The target is dinitrogenase iron-molybdenum cofactor biosynthesis protein, or possibly one domain of it.

Target sequence: MKLAIAKDGEIVSAHFGHCEKYAIFEVEGGNLARQADLLSPGHEPGRLPAFLAEHGVNAVIAGGMGPRAVDLFHANGVEVFIGIAGEIDAVAAEYAAGHLTSGESTCTQGEEGHDNCDGGCH

Starting nanobody, numbered sequentially along the chain: QVQLVESGGGLVQAGGSLRLSCAASGRTVRGGPMAWFRQAPGKEREFVAAVRWSGLTNYADSVKGRFTISRDNAKNTVFLQMNSLKPEDTAVYYCAAAKRNGPIDREEEYYYWGQGTQVTVSS

Co-folded model of the target and the binder:
């Protein structure tokens, strides 16, 4: 199965929709193998869940994400973790071990709408 | 309200197999992990297996290689295939579902619980 982490350098991005790349991991039997990064198709938050699902992504991790995006991910069979911060590889290891905990979205200056949560949070 | 309904328990001889099912009804529990726990008489409830929305699984050491957990996200149903059963597997088996994503092998992370189904393995 395939895990995508919204990245800002080697740190989890504060917003799933405003990152340039997603770190991609294959996860099998608790084993973790990092793949080539996946380039984001741009700032189309309503389309990103389907885009990631079409690339075989089964789970997504980010600092922040709006509730409509969460719903779209779930409708596409993608598991969501939000409120996550830290180093990409460390976060992926916690996910593979089954110990990762979702928190509140890091997008504190969030969208009023239900469509997205801007990566700048301002 | 979420209701979890277990089925498939029963009596089986050692070395046999059973398949447990758990269906969520009422409000849909989506995106979070689902798990099986068990409680033998006179013992504390213990983790057996869990599966995430993504399909990632985790097993207690005592059941690894013998039990397989799976889920059908469309039907919001989780299954436990139990092979090579031993008398030590005798317990009431409980289905559980989390309200949020978090650790999958800790009882306190699961908010919704079924009533349980008895599994008895005779020697």
């Amino acid at each position: 199965m395939k895990l995508a982490i919204a990245k800002d350098g080697e740190i989890v991005s504060a917003h799933f929709g405003h990152c340039e790349k997603y770190a991609i991991f294959e996860v099998e039997g608790g084993n973790l193998a990092r793949q080539a990064d996946l380039l984001s198709p741009g700032h189309e938050p309503g389309r990103l869940p389907a885009f990631l699902a079409e690339h075989g992504v089964n789970a997504v991790i980010a600092g922040g994400m709006g509730p409509r995006a969460v719903d779209l991910f779930h409708a596409n069979g993608v598991e969501v973790f939000i409120g996550i911060a830290g180093e990409i590889d460390a976060v992926a290891a916690e996910y593979a071990a089954g110990h990762l905990t979702s928190g509140e979205s890091t997008c504190t200056q969030g969208e009023e709408g239900h469509d997205n949560c801007d990566g700048g949070c301002h | 309200q979420v209701q979890l309904v277990e089925s498939g328990g029963g009596l089986v001889q050692a070395g046999g197999s059973l398949r447990l099912s758990c269906a969520a009804s009422g409000r849909t529990v989506r995106g979070g992990p689902m798990a099986w726990f068990r409680q033998a008489p006179g013992k504390e409830r213990e983790f057996v297996a869990a599966v995430r929305w993504s399909g990632l699984t985790n097993y207690a050491d005592s059941v690894k290689g013998r039990f397989t957990i799976s889920r059908d996200n469309a039907k919001n149903t989780v299954f436990l295939q139990m092979n090579s059963l031993k008398p030590e597997d005798t317990a009431v088996y409980y289905c559980a579902a989390a309200k949020r994503n978090g650790p999958i092998d800790r009882e306190e992370e699961y908010y919704y619980w079924g009533q349980g189904t008895q599994v008895t393995v005779s020697s």

All structures and effects described here are predictions, and none draws on a binding measurement.

The first mutant, L56F in CDR2, is computed to be about neutral. Binder Leu56 rests against target Tyr95, and the larger phenylalanine also reaches Met1, Val27, Ala96 and Gly98. Binder Pro103 meanwhile loses contact with target Thr101. The wider coverage brings no clear gain, and the starting design remains the current lead.

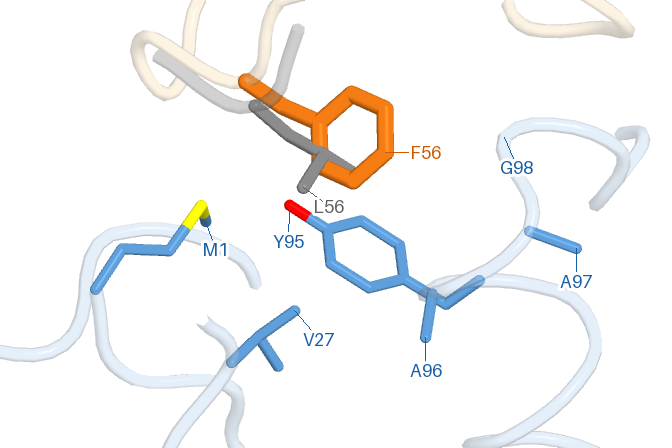
L56F near target Met1, Val27 and Tyr95, with the old side chain gray, the new one orange and target residues blue. Dashes in these pictures mark polar contacts in a single prediction; only those that persist from model to model count as bonds in the text.

R52N, also in CDR2, is strongly disfavored by the calculation. Binder Arg52 forms a salt bridge with target Glu79, lies against Phe81 and hydrogen-bonds to the Gly98 backbone. The mutant has no reliable binding pose, probably because asparagine has neither the reach nor the charge for this role.

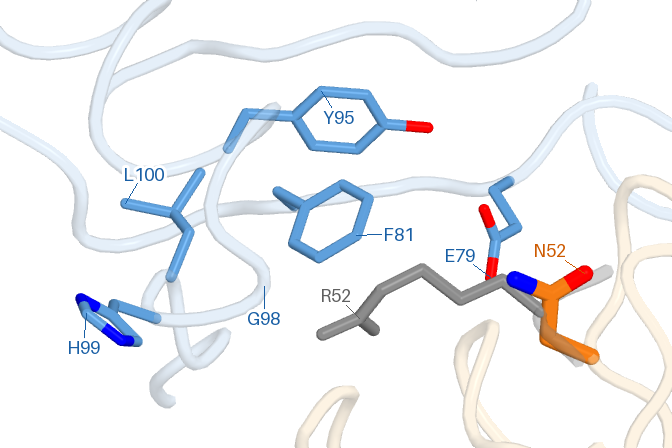
R52N with target Glu79, Phe81 and Gly98.

The CDR3 replacement N101L gives a much poorer predicted binder. Binder Asn101 hydrogen-bonds to target Glu79 and the Val80 backbone, touches Phe81, and makes a main-chain hydrogen bond with Ser102. Leucine is similar in size but lacks the polar amide, which may explain why the mutant cannot be placed with confidence.

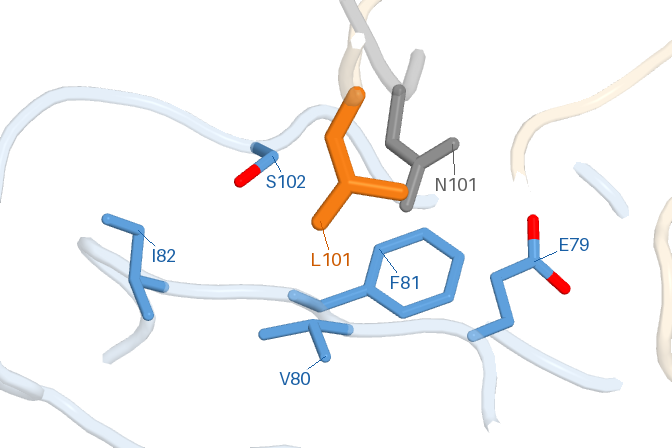
N101L with target Glu79, Val80, Phe81 and Ser102.

S54T in CDR2 is computed to be highly unfavorable. Binder Ser54 sits against target Asn58 and hydrogen-bonds to Glu79 and Tyr95. Threonine keeps the hydroxyl, yet no dependable complex emerges, suggesting little room for even an added methyl group.

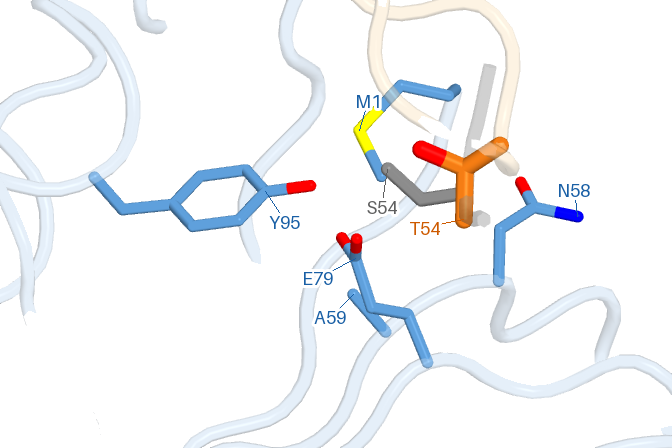
S54T with target Asn58, Glu79 and Tyr95.

With N101Y, the nanobody is a far poorer predicted binder, and its placement is uncertain. Tyrosine can form hydrogen bonds, but its ring probably carries the hydroxyl too far out to reproduce the bonds of asparagine to target Glu79 and Val80. Together with the leucine result, this points to a need for a compact polar side chain.

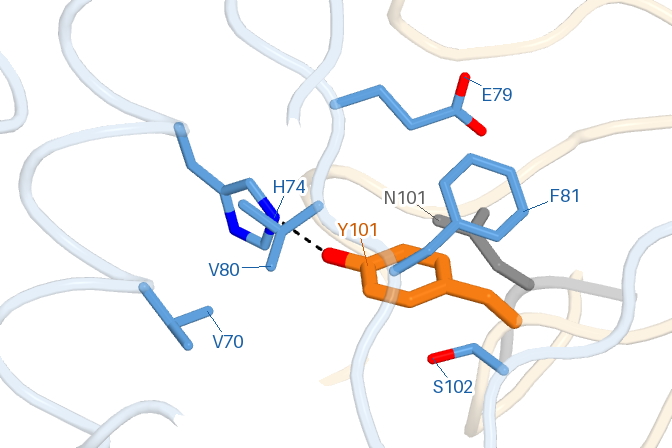
N101Y with target Glu79, Val80 and Phe81.

The combination of S54G and L56P in CDR2 with R100G in CDR3 is heavily disfavored. It removes the hydroxyl of binder Ser54, puts a backbone-constraining proline where leucine met target Tyr95, and drops an arginine that only grazes target Thr101 and Ser102. No credible pose results, and the replacements cannot be judged separately.

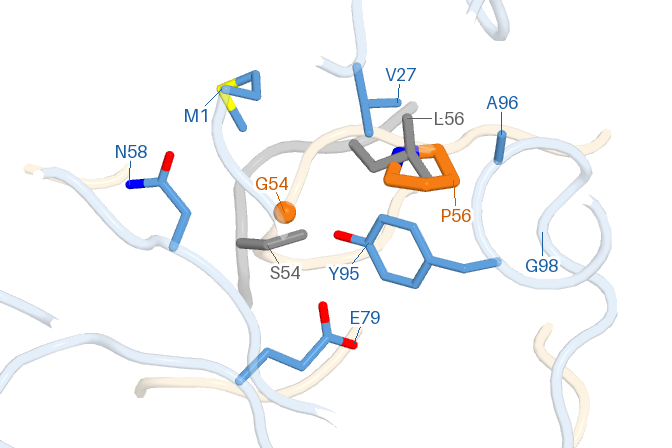
S54G and L56P with target Asn58, Glu79 and Tyr95.

W53Y in CDR2 is computed to be favorable. Binder Trp53 lies against target Gly77 and Glu79. Tyrosine keeps these contacts, adds Val78, and hydrogen-bonds to the His74 backbone and, through its own main chain, to Glu79. A slimmer ring with a polar tip appears to suit this exposed target backbone. Binder Arg52 trades its salt bridge for a hydrogen bond to the target Leu100 backbone, and binder Pro103 slips off target Thr101. This mutant becomes the current lead.

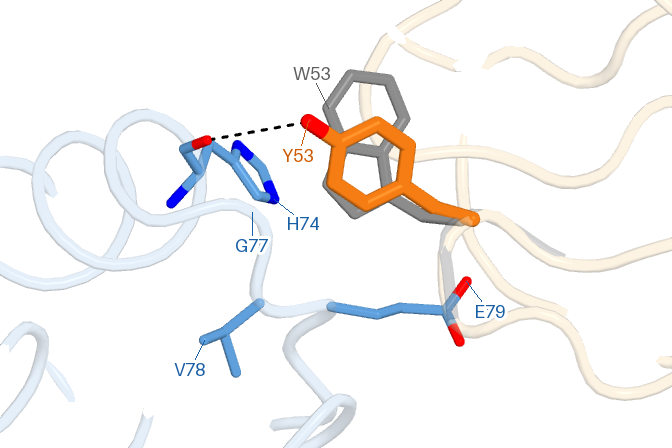
W53Y with target His74, Gly77, Val78 and Glu79.

Adding N58F in the binder's CDR2 yields a better predicted binder. The asparagine hydrogen-bonds to the backbone of target Ala97, whereas phenylalanine lies over Ala97 and Gly98, whose small size plausibly lets a flat ring approach closely. Binder Arg52 regains its salt bridge with target Glu79 while releasing Leu100, and binder Leu56 now reaches target Met1 and Val27. The replacement is carried forward.

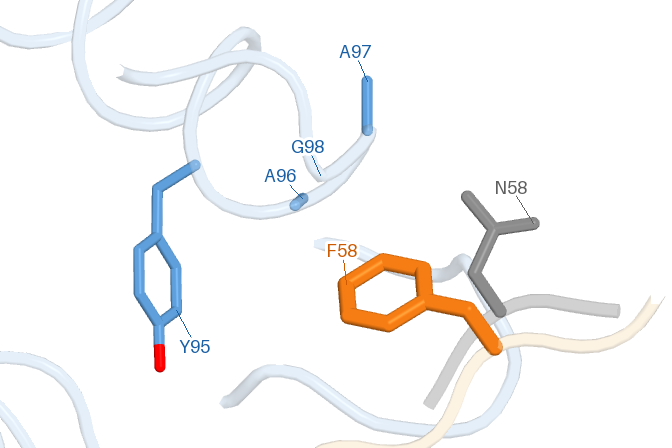
Binder N58F with target Ala97 and Gly98.

The mutant combining T28S in CDR1, L56Y in CDR2 and I104V in CDR3 is favored by the calculation. Binder Tyr56 keeps the leucine's contacts with target Met1, Val27 and Tyr95, adds Ala96, and hydrogen-bonds to the Gly30 and Ala96 backbones. Binder position 28 has no lasting target contact in either form, and Val104 holds target Gly98 as isoleucine did. Binder Pro103 recovers target Thr101. Tyrosine is the likeliest contributor, although it is not tested alone. All three replacements enter the current lead.

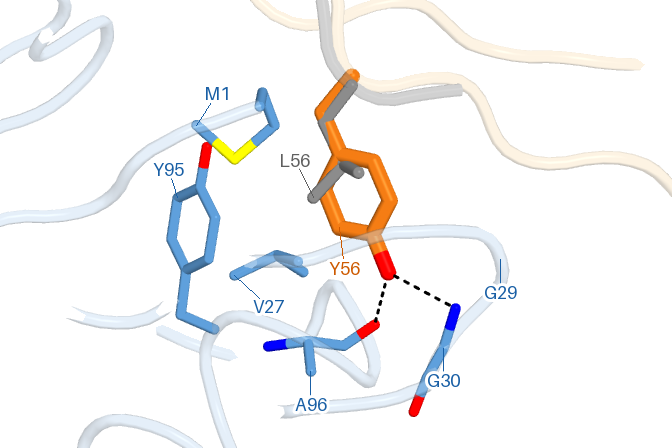
L56Y with target Met1, Val27, Gly30, Tyr95 and Ala96.

Y53W, S54K and Y56R together are computed to be very unfavorable, with no trustworthy pose. The binder gives up the tyrosine that bonds to target His74 and receives long, charged side chains at the tight serine site and the largely nonpolar patch around target Met1 and Val27. Any of these could contribute, though the earlier tolerance of Trp53 makes the other two more suspect.

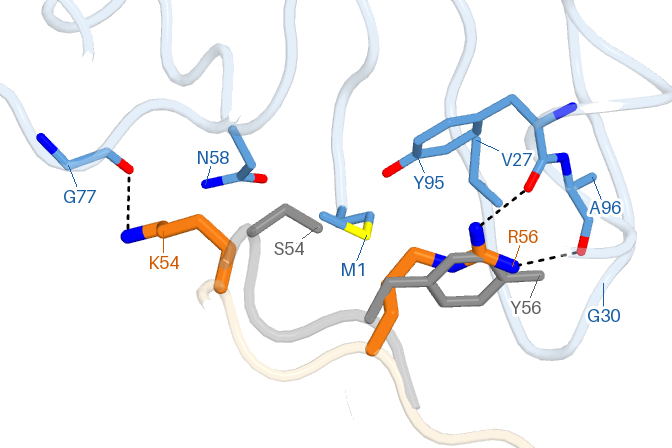
Y56R and S54K with target Met1, Val27, Asn58 and Tyr95.

A mutant carrying F58H, P103H and V104N is a much poorer predicted binder. Binder Phe58, Pro103 and Val104 cover the target loop at Ala97, Gly98, His99 and Thr101. All three become more polar, and the complex is no longer modelled with confidence. This loop may prefer nonpolar partners, but the individual effects are unresolved.

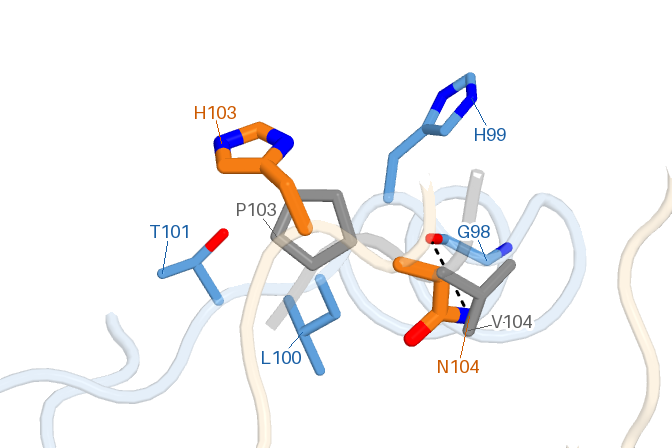
P103H and V104N with target Gly98, His99 and Thr101.

Y53L is disfavored by the calculation. Leucine retains target Gly77 and Glu79 but loses Val78 and His74, including the hydrogen bond to the latter's backbone, and binder Pro103 leaves target Thr101. Leucine and tryptophan both fall short of tyrosine here, consistent with a benefit from its hydroxyl.

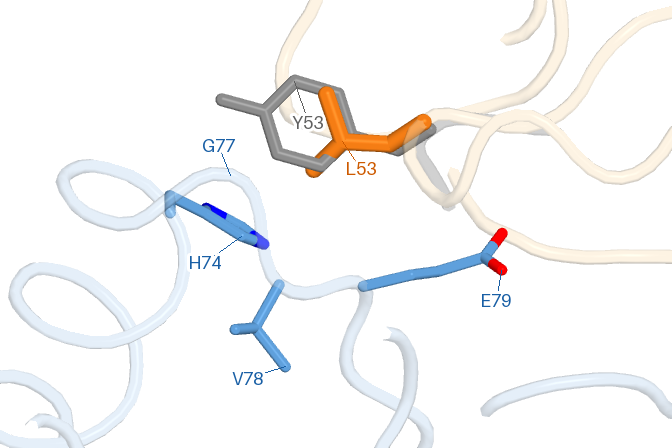
Y53L with target His74, Gly77, Val78 and Glu79.

S54L is computed to be strongly unfavorable. Leucine sits against target Gly77, Val78 and Glu79, without the serine's hydrogen bonds to Glu79 and Tyr95. Binder Arg52 loses its salt bridge and its contact with target Tyr95, and binder Tyr53 loses its bond to target His74. A new hydrogen bond from binder Asp105 to target His99 does not compensate. As with threonine, extra bulk seems to be poorly accommodated.

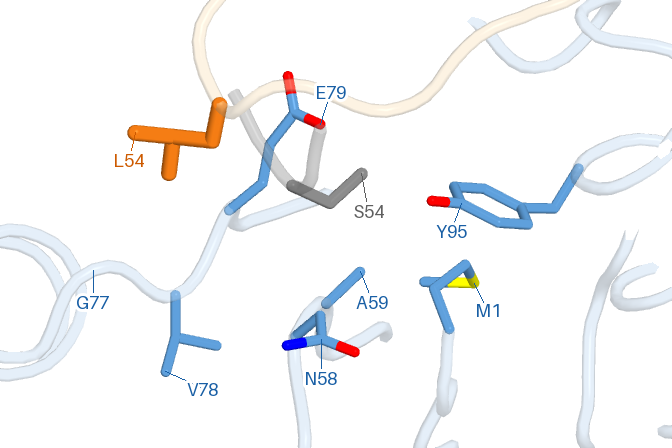
S54L with target Gly77, Val78, Glu79 and Tyr95.

Combining Y56N and F58Y with G102F in CDR3 produces a far poorer predicted binder. In place of the tyrosine's broad contacts, binder Asn56 only hydrogen-bonds to target Tyr95. Binder Tyr58 merely brushes target Gly98, and Phe102 is peripheral, like the glycine before it. Binder Val104 detaches from target Gly98, and binder Arg52 from target Tyr95. The thinner interface fits the outcome, though no single replacement can be blamed.

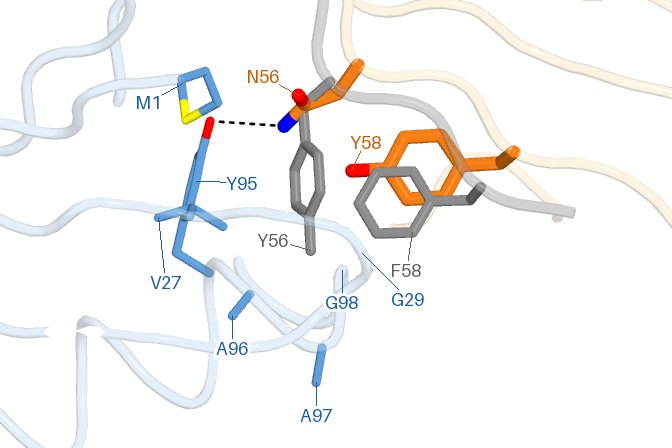
Y56N and F58Y with target Val27, Tyr95, Ala97 and Gly98.

R52F is sharply disfavored, and its binding pose is unresolved. A ring might sit against target Phe81 and Tyr95 as the arginine does, but it cannot pair with Glu79 or hydrogen-bond to Gly98. With the asparagine result, this suggests that the site needs both length and a positively charged, hydrogen-bonding tip.

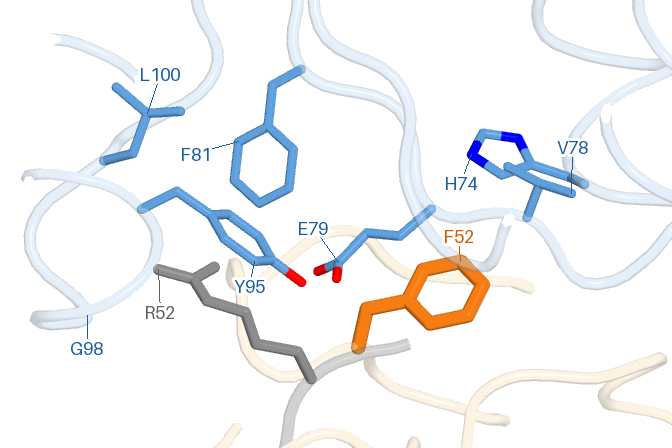
R52F with target Glu79, Phe81, Tyr95 and Gly98.

R100S is computed to be very unfavorable. Binder Arg100 only skims target Ser102, serine makes no persistent contact, and binder Pro103 loses target Thr101. These small changes do not explain so large an effect.

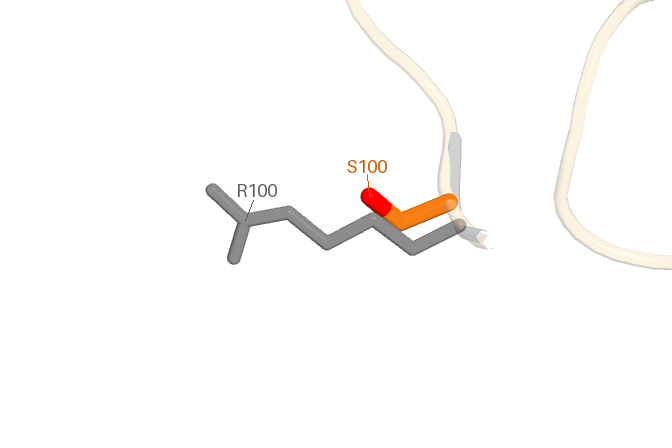
R100S with the old binder overlaid on the new pose and no target residue near enough to be drawn.

The best design overall carries T28S, W53Y, L56Y, N58F and I104V. It is a far better predicted binder than the starting nanobody, and its interface is modelled with confidence.

Final sequence: QVQLVESGGGLVQAGGSLRLSCAASGRSVRGGPMAWFRQAPGKEREFVAAVRYSGYTFYADSVKGRFTISRDNAKNTVFLQMNSLKPEDTAVYYCAAAKRNGPVDREEEYYYWGQGTQVTVSS

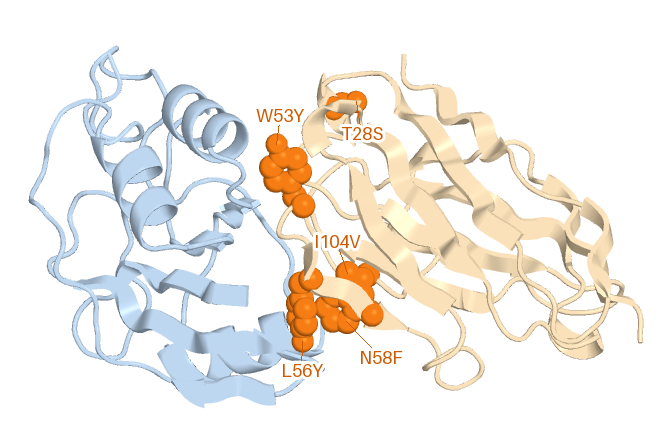
The final complex, with the target pale blue, the binder pale orange and side chains that differ from the start as orange spheres.

The predictions favor a binder that surrounds target Glu79 with closely fitted polar groups: a long, positive Arg52, a small Ser54 and a compact Asn101. Around this center they favor aromatic rings, with binder Tyr53 bonding to the target His74 backbone and binder Phe58 covering target Ala97 and Gly98. With less direct evidence, they also favor binder Tyr56 on the patch formed by target Met1, Val27 and Tyr95, and nonpolar residues at binder positions 103 and 104 along the target loop from Gly98 to Thr101. The changes to avoid are added bulk at binder position 54, uncharged residues at 52, hydrophobic or bulky ones at 101, and loss of Arg100, despite its slight contact with the target.